Biochemist: This site on the tyrosine recombinase XerC from Enterobacterales mixes greasy side chains with acids and bases. How does a helical minibinder cover such a surface without stranding charges away from water?

The target is MKKRKHLTGNEIEKLLEISLEGTHGVRDYCIVYLSFTHGLRVSELCSLRLSDIDLEERTICIYRLKNGFSTIHPLRDKEVVMLRAWFKLRDEFNGADSEWVFLSAKGLKISRKRVYSLISNLGVMANIPVKVHPHMLRHSCGFALADQGVDTRLIQDYLGHRNIQHTVTYTASNSARFLKLWGRVQGRGVNSEGW

The starting binder is NKEEKEELRKELIEGLKKLLRRLDTMDNEELKQRMIDMFERIADVLIGPSTIEEYKEVTEESEKLYEEVIAEEEREKQ

The two are predicted to dock like this:
């Protein structure tokens, strides 16, 4: 029995669509999609703050665990749409006045354990033939970018993998260098390729 | 009735999925903006509370927009 470390693009899409059927479908969709698109570790996802996301500028600040340096990634059209929907729903949660993007049903910062359970259950519901866990979403990001022919160094920088001290630069310039990773800039009159 | 609302909710979610699949590949900017506006309306209805009539109205509009999206995709193939 093979235990692959990543999911295919089709399997990612299945996870995203099955997540919408659940009680917290909007939140769960955002959890899966942000984790995949930005290669987030579970702790990074759980620690996202409202101030890290700028829906008007379509950017997300990613604080990586070691060394504390951030990267700025662009948000795709789907992410902006679904995050707007999540923020409207989030306003009705207990704990809506907190700084955390993702809240549990109790209104607390969503726990790593809860995210693991959520993603594992989505994998079962989607009939994915391997046990799905959150780190596979990050691996899937790296593999998907590699499959599209993205330069290895750029993938490493995007994922915050080693050499973080070499990537400390101005926030806007870092975001600009990532604009084409997932195809052309969305919603500004250019066609996207791939995803 | 609870059962009727749950069935309408499922139908609206299927409409949402159909439009989401096509958002990143829609080349027509005016139509893309209309898809975005529809997503926001669908989200508002799903967040609720919403009446059965509101579910039906948004579902109908979503299906009409979906037909326009499909027609545009077919035009682009030619």
């Amino acid at each position: 029995m093979k235990k692959r470390k990543h999911l295919t693009g089709n399997e990612i899409e299945k996870l995203l669509e099955i997540s919408l059927e659940g009680t917290h479908g909007v939140r769960d969709y955002c959890i899966v999609y942000l984790s995949f698109t930005h290669g987030l570790r579970v702790s990074e996802l759980c620690s996202l703050r409202l101030s890290d996301i700028d829906l008007e500028e379509r950017t997300i600040c990613i604080y990586r665990l070691k060394n504390g340096f951030s990267t700025i990634h662009p948000l795709r059209d789907k992410e902006v749409v679904m995050l707007r929907a999540w923020f409207k729903l989030r306003d009705e949660f207990n704990g809506a006045d907190s700084e955390w993007v993702f809240l549990s049903a109790k209104g607390l910062k969503i726990s790593r354990k809860r995210v693991y359970s959520l993603i594992s259950n989505l994998g079962v519901m989607a009939n994915i033939p391997v046990k799905v866990h959150p780190h596979m979403l990050r691996h899937s990001c790296g593999f998907a970018l590699a499959d599209q022919g993205v330069d290895t160094r750029l993938i490493q920088d995007y994922l915050g993998h080693r050499n973080i001290q070499h990537t400390v630069t101005y926030t806007a310039s870092n975001s600009a260098r990532f604009l084409k990773l997932w195809g052309r800039v969305q919603g500004r009159g250019v066609n996207s390729e791939g995803w | 009735n609870k059962e009727e609302k749950e069935e309408l909710r499922k139908e609206l979610i299927e409409g949402l999925k159909k439009l989401l699949r096509r958002l990143d590949t829609m080349d027509n900017e005016e139509l893309k903006q209309r898809m975005i506006d529809m997503f926001e309306r669908i989200a508002d209805v799903l967040i609720g509370p919403s009446t059965i009539e509101e579910y039906k109205e948004v579902t109908e509009e979503s299906e009409k927009l979906y037909e326009e999206v499909i027609a545009e995709e077919e035009r682009e193939k030619q």

Structural biologist: We can compare mutants, each built on and judged against the best design so far, the incumbent. All structures and outcomes here come from computation, and none from an experiment.

Biochemist: Evaluate K32->I: better binder, worse binder, or equivalent?

Structural biologist: A worse binder, by prediction. K32, on the binder's second helix, forms a salt bridge with target D77. Isoleucine has no charge to offer and only grazes target R184. Binder D24 gains a bridge to target K78, but that apparently fails to compensate.

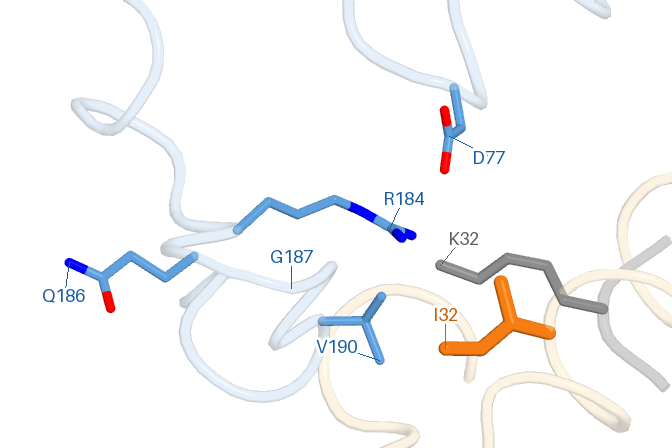
K32->I near target D77 and R184, with the old side chain gray, the new one orange and target residues blue. Here and below, any dashes link polar atoms that lie close in one sampled model; the description keeps to bonds found in a majority of the models.

Biochemist: Does L20->Y + F39->L give a gain of affinity?

Structural biologist: No, predicted affinity falls sharply. Binder L20, on the first helix, nestles against target Y29, K78 and M82, while F39, on the second, rests on target V81. The mutant cannot be placed reliably. Tyrosine may be too bulky for that spot, but this pair cannot apportion the blame.

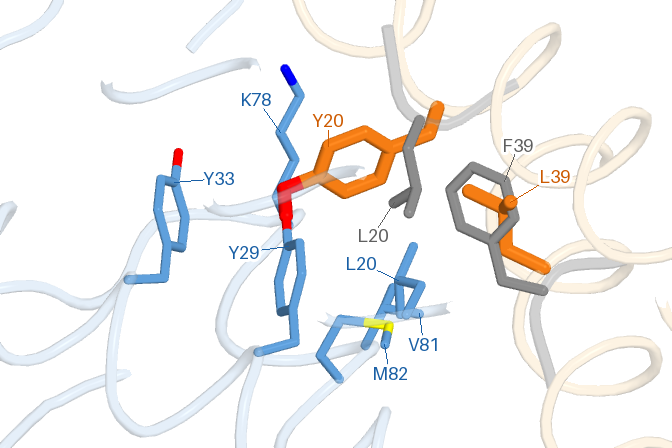
L20->Y + F39->L with target Y29, K78, V81 and M82.

Biochemist: Is E29->R + K32->Q likely to harm binding?

Structural biologist: Yes, it is predicted to. Binder position 29, on the second helix, has no lasting contact with either side chain. Glutamine at 32 still reaches target D77, but a hydrogen bond replaces the salt bridge. Together with the isoleucine mutant, this suggests that the positive charge matters.

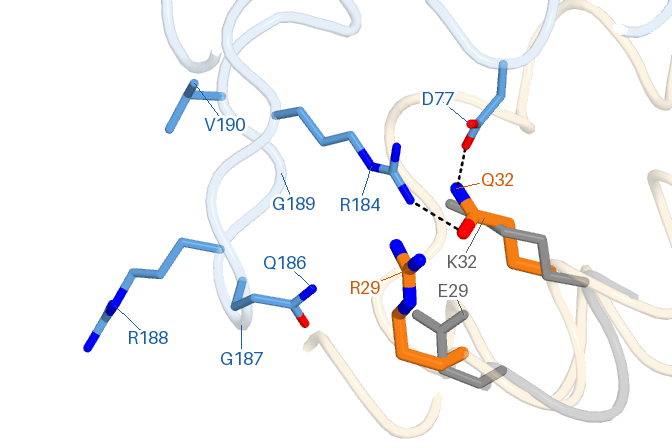
E29->R + K32->Q with target D77, R184 and R188.

Biochemist: How does L20->D rate: better, worse, or equivalent?

Structural biologist: Far worse in the prediction, with no dependable bound arrangement. Leucine's patch on target Y29, K78 and M82 offers mostly nonpolar surface, and burying a carboxylate there probably costs too much lost hydration, even beside a lysine.

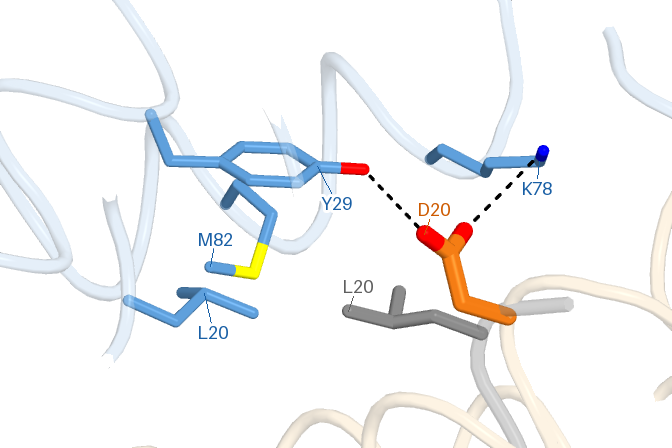
L20->D with target L20, Y29, K78 and M82.

Biochemist: Is D44->E a gain-of-affinity substitution?

Structural biologist: No, computed affinity is essentially unchanged. Either acid on the binder's second helix makes a salt bridge with target K88, whose flexible side chain presumably accommodates the extra methylene. The incumbent keeps D44.

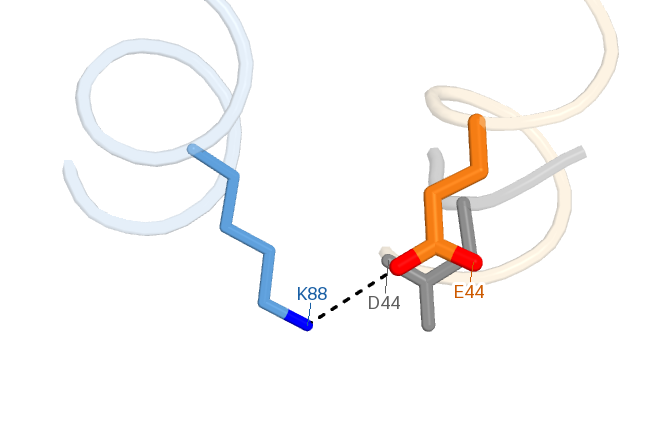
D44->E with target K88.

Biochemist: Would D24->R + D27->V be harmful?

Structural biologist: Yes, the expected harm is severe. D24, on the binder's first helix, bridges to target R76 and leans on K78, though it also lies near the target's acidic D77. Binder D27, in the loop, has no stable partner. The mutant has no convincing placement. I suspect arginine is repelled by the two bases, but the substitutions are not separated.

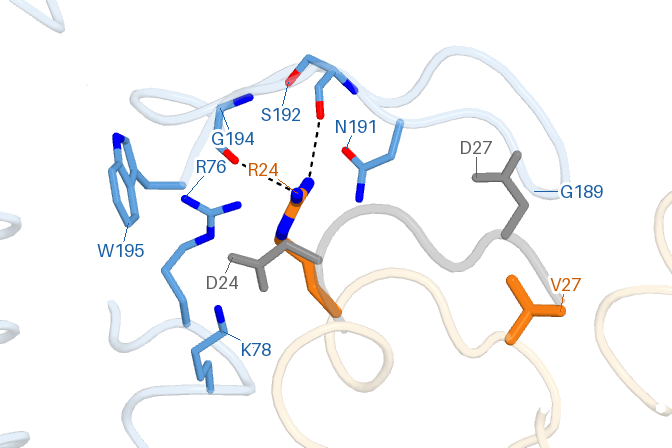
D24->R + D27->V with target R76, K78 and N191.

Biochemist: Evaluate L16->Y: better, worse, or equivalent?

Structural biologist: Worse, as modelled. Binder L16, on the first helix, just brushes target L20. Tyrosine lies against target M82, and binder D27 picks up a salt bridge to target R184. These added contacts do not explain the loss.

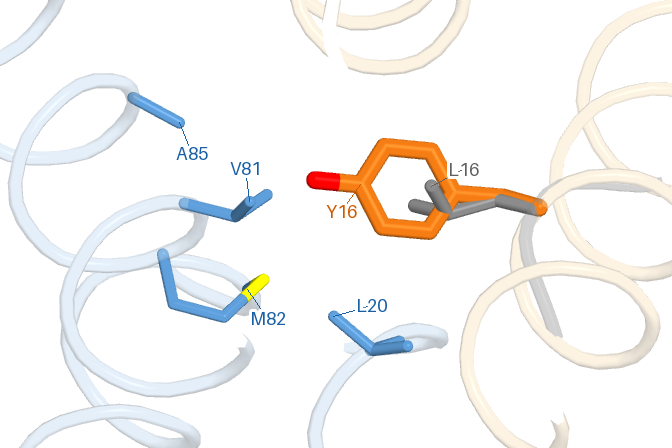
L16->Y with target L20, V81, M82 and A85.

Biochemist: Does K17->N + E40->Y raise affinity?

Structural biologist: No, predicted affinity stays about level. On the first helix, asparagine keeps lysine's contact with target E17 but loses its bridge to target E21. On the second, E40 hardly reaches target R84, whereas tyrosine covers both that residue and target V81. A loss and a gain may cancel, or both may be unimportant. Neither substitution is kept.

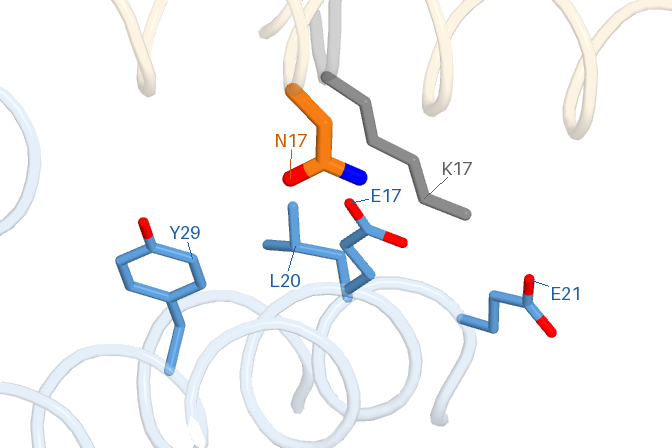
K17->N with target E17, L20, E21 and Y29.

Biochemist: Is R9->I likely to hurt?

Structural biologist: No, it is predicted to be neutral. R9, on the binder's first helix, donates a hydrogen bond to the backbone of target G22, and isoleucine makes no persistent contact. That bond seems worth little, perhaps because water serves equally well.

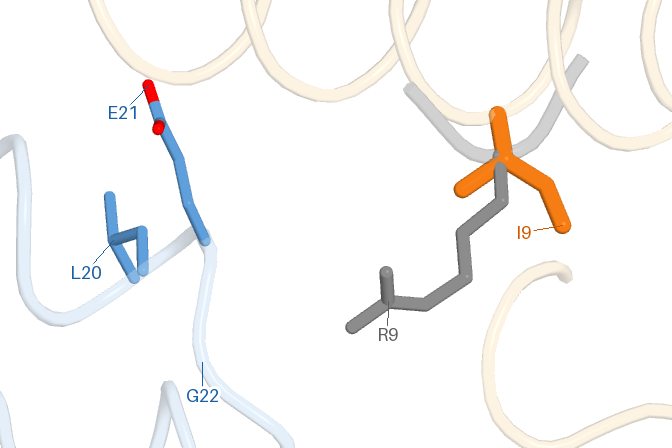
R9->I with target L20, E21 and G22.

Biochemist: And E14->Y: better binder, worse, or equivalent?

Structural biologist: The computed answer is worse. E14, on the binder's first helix, sits close to target E21. Tyrosine removes that pairing of like charges but finds no partner, while binder K17 gains contacts with target E17 and L20. Nothing there accounts for the decline, so relieving an apparent repulsion is no guarantee.

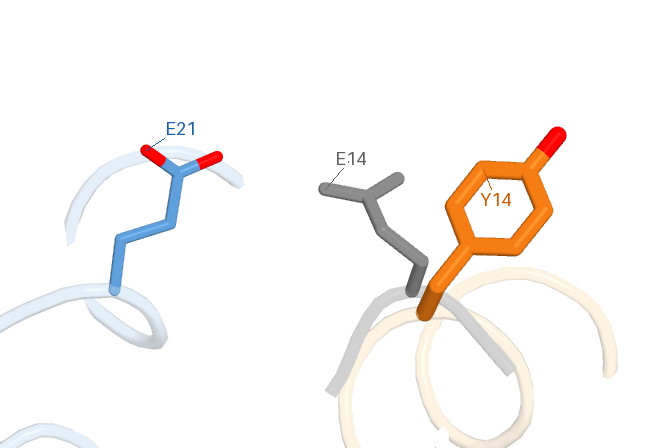
E14->Y with target E21.

Biochemist: Is E29->Q a gain-of-affinity substitution?

Structural biologist: No, modelled affinity is much the same. Neither the acid nor the amide engages the target consistently, so the charge probably has little to act on. The starting design remains the incumbent.

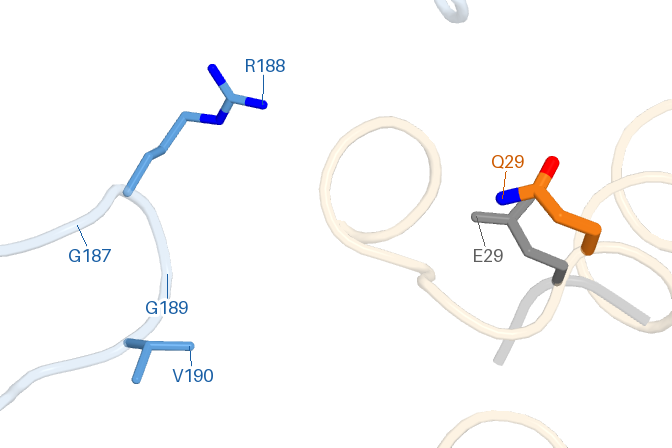
E29->Q with target G187, R188, G189 and V190.

Biochemist: Is A43->L likely to be harmful to binding?

Structural biologist: No, it is predicted to be highly beneficial, and this mutant becomes the incumbent. Alanine, on the binder's second helix, scarcely reaches target A85. Leucine spans target V81, M82 and A85, plausibly filling a nonpolar gap and displacing water. Elsewhere, binder D24 gains a salt bridge to target K78, binder L20 a backbone hydrogen bond with that lysine, and binder I36 a contact with target D77.

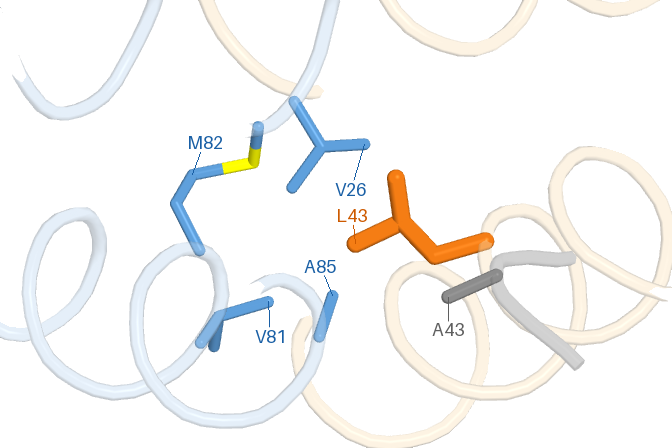
A43->L with target V26, V81, M82 and A85.

Biochemist: Evaluate I47->M on that background: better, worse, or equivalent?

Structural biologist: Worse, by prediction, so I47 stays. This second-helix isoleucine touches target K88 and L89, and methionine retains only L89. The three contacts just gained elsewhere also disappear. The stiffer, branched side chain may seat the helix better.

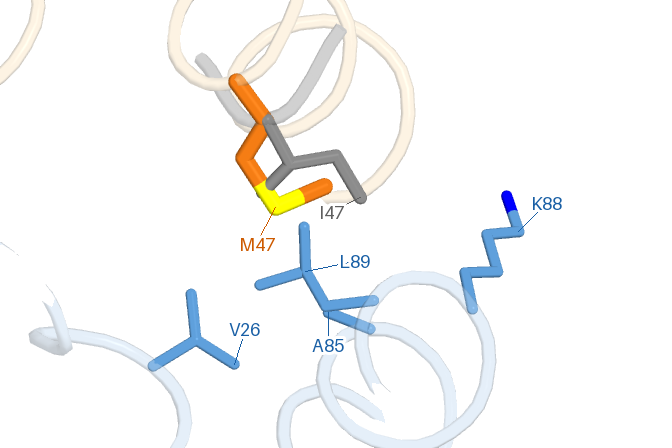
I47->M with target V26, A85, K88 and L89.

Biochemist: Does T25->Q + D27->K bring a gain of affinity?

Structural biologist: Yes, predicted affinity improves, and both join the incumbent. Binder position 25 lies at the end of the first helix and 27 in the loop. Neither holds a target contact before or after, so contacts give no explanation. Helix stability or longer-range electrostatics could contribute, but neither substitution can be credited alone.

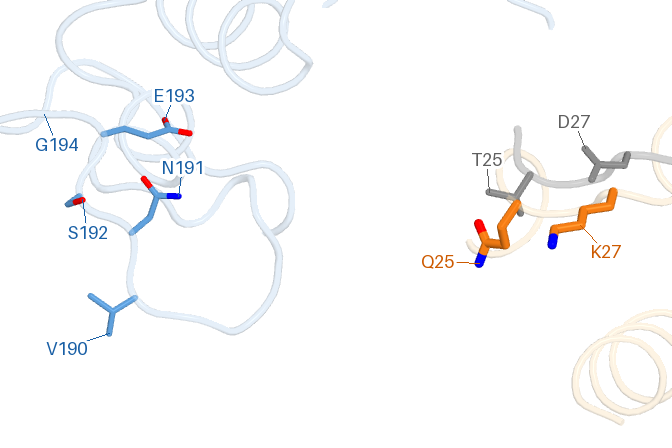
T25->Q + D27->K with target V190, N191, S192, E193 and G194.

Biochemist: Is F39->L likely to harm this incumbent's binding?

Structural biologist: No, it is expected to help, and it is kept. In the incumbent, F39 only skims target V81, while leucine settles against it. Binder L20, L23 and D24 gain packing with target M82, D77 and R76 respectively, although the three side contacts that accompanied L43 are lost. The smaller side chain may let the helices fit more closely. This also casts suspicion on tyrosine in L20->Y + F39->L, though the background differs.

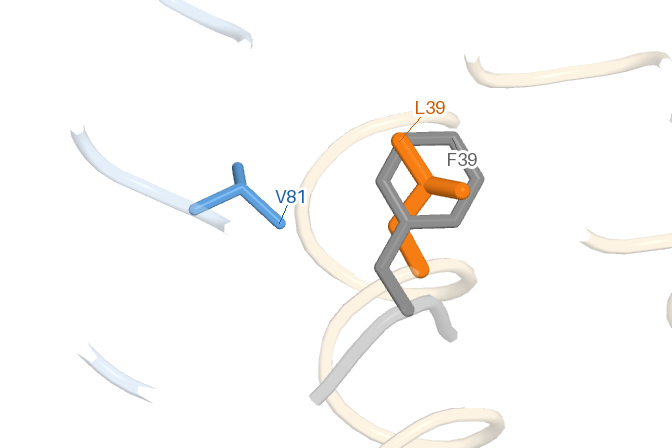
F39->L with target V81.

Biochemist: Which design ranks highest overall?

Structural biologist: The one carrying T25->Q + D27->K + F39->L + A43->L. It is predicted to bind far better than the start, with a confidently modelled interface.

Its sequence is NKEEKEELRKELIEGLKKLLRRLDQMKNEELKQRMIDMLERILDVLIGPSTIEEYKEVTEESEKLYEEVIAEEEREKQ

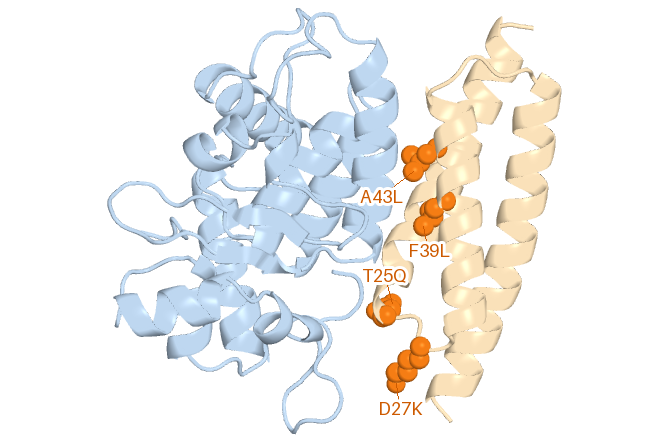
The whole final complex, with the target pale blue, the binder pale orange and side chains that differ from the start as orange spheres.

Biochemist: So what does this target want from a binder?

Structural biologist: The predictions favor a nonpolar core of medium-sized aliphatic side chains. Binder L20 meets target Y29, K78 and M82; binder I36 and L39 meet V81; binder L43 covers M82 and A85; and the branched binder I47 lies against K88 and L89. Binder L16 and L23 extend that surface.

Around it they favor complementary charges, most clearly binder K32 opposite target D77, and probably binder D24 opposite target R76. Either acid at binder position 44 suits target K88. Binder K17 and R21 pair with target E21 and E17 respectively, though their individual worth is unresolved. Binder positions 9 and 29 appear tolerant.

They disfavor an acid, and probably tyrosine, at binder position 20, along with tyrosine at 14 or 16, an uncharged residue at 32, methionine at 47, probably arginine at 24, and a side chain as small as alanine at 43.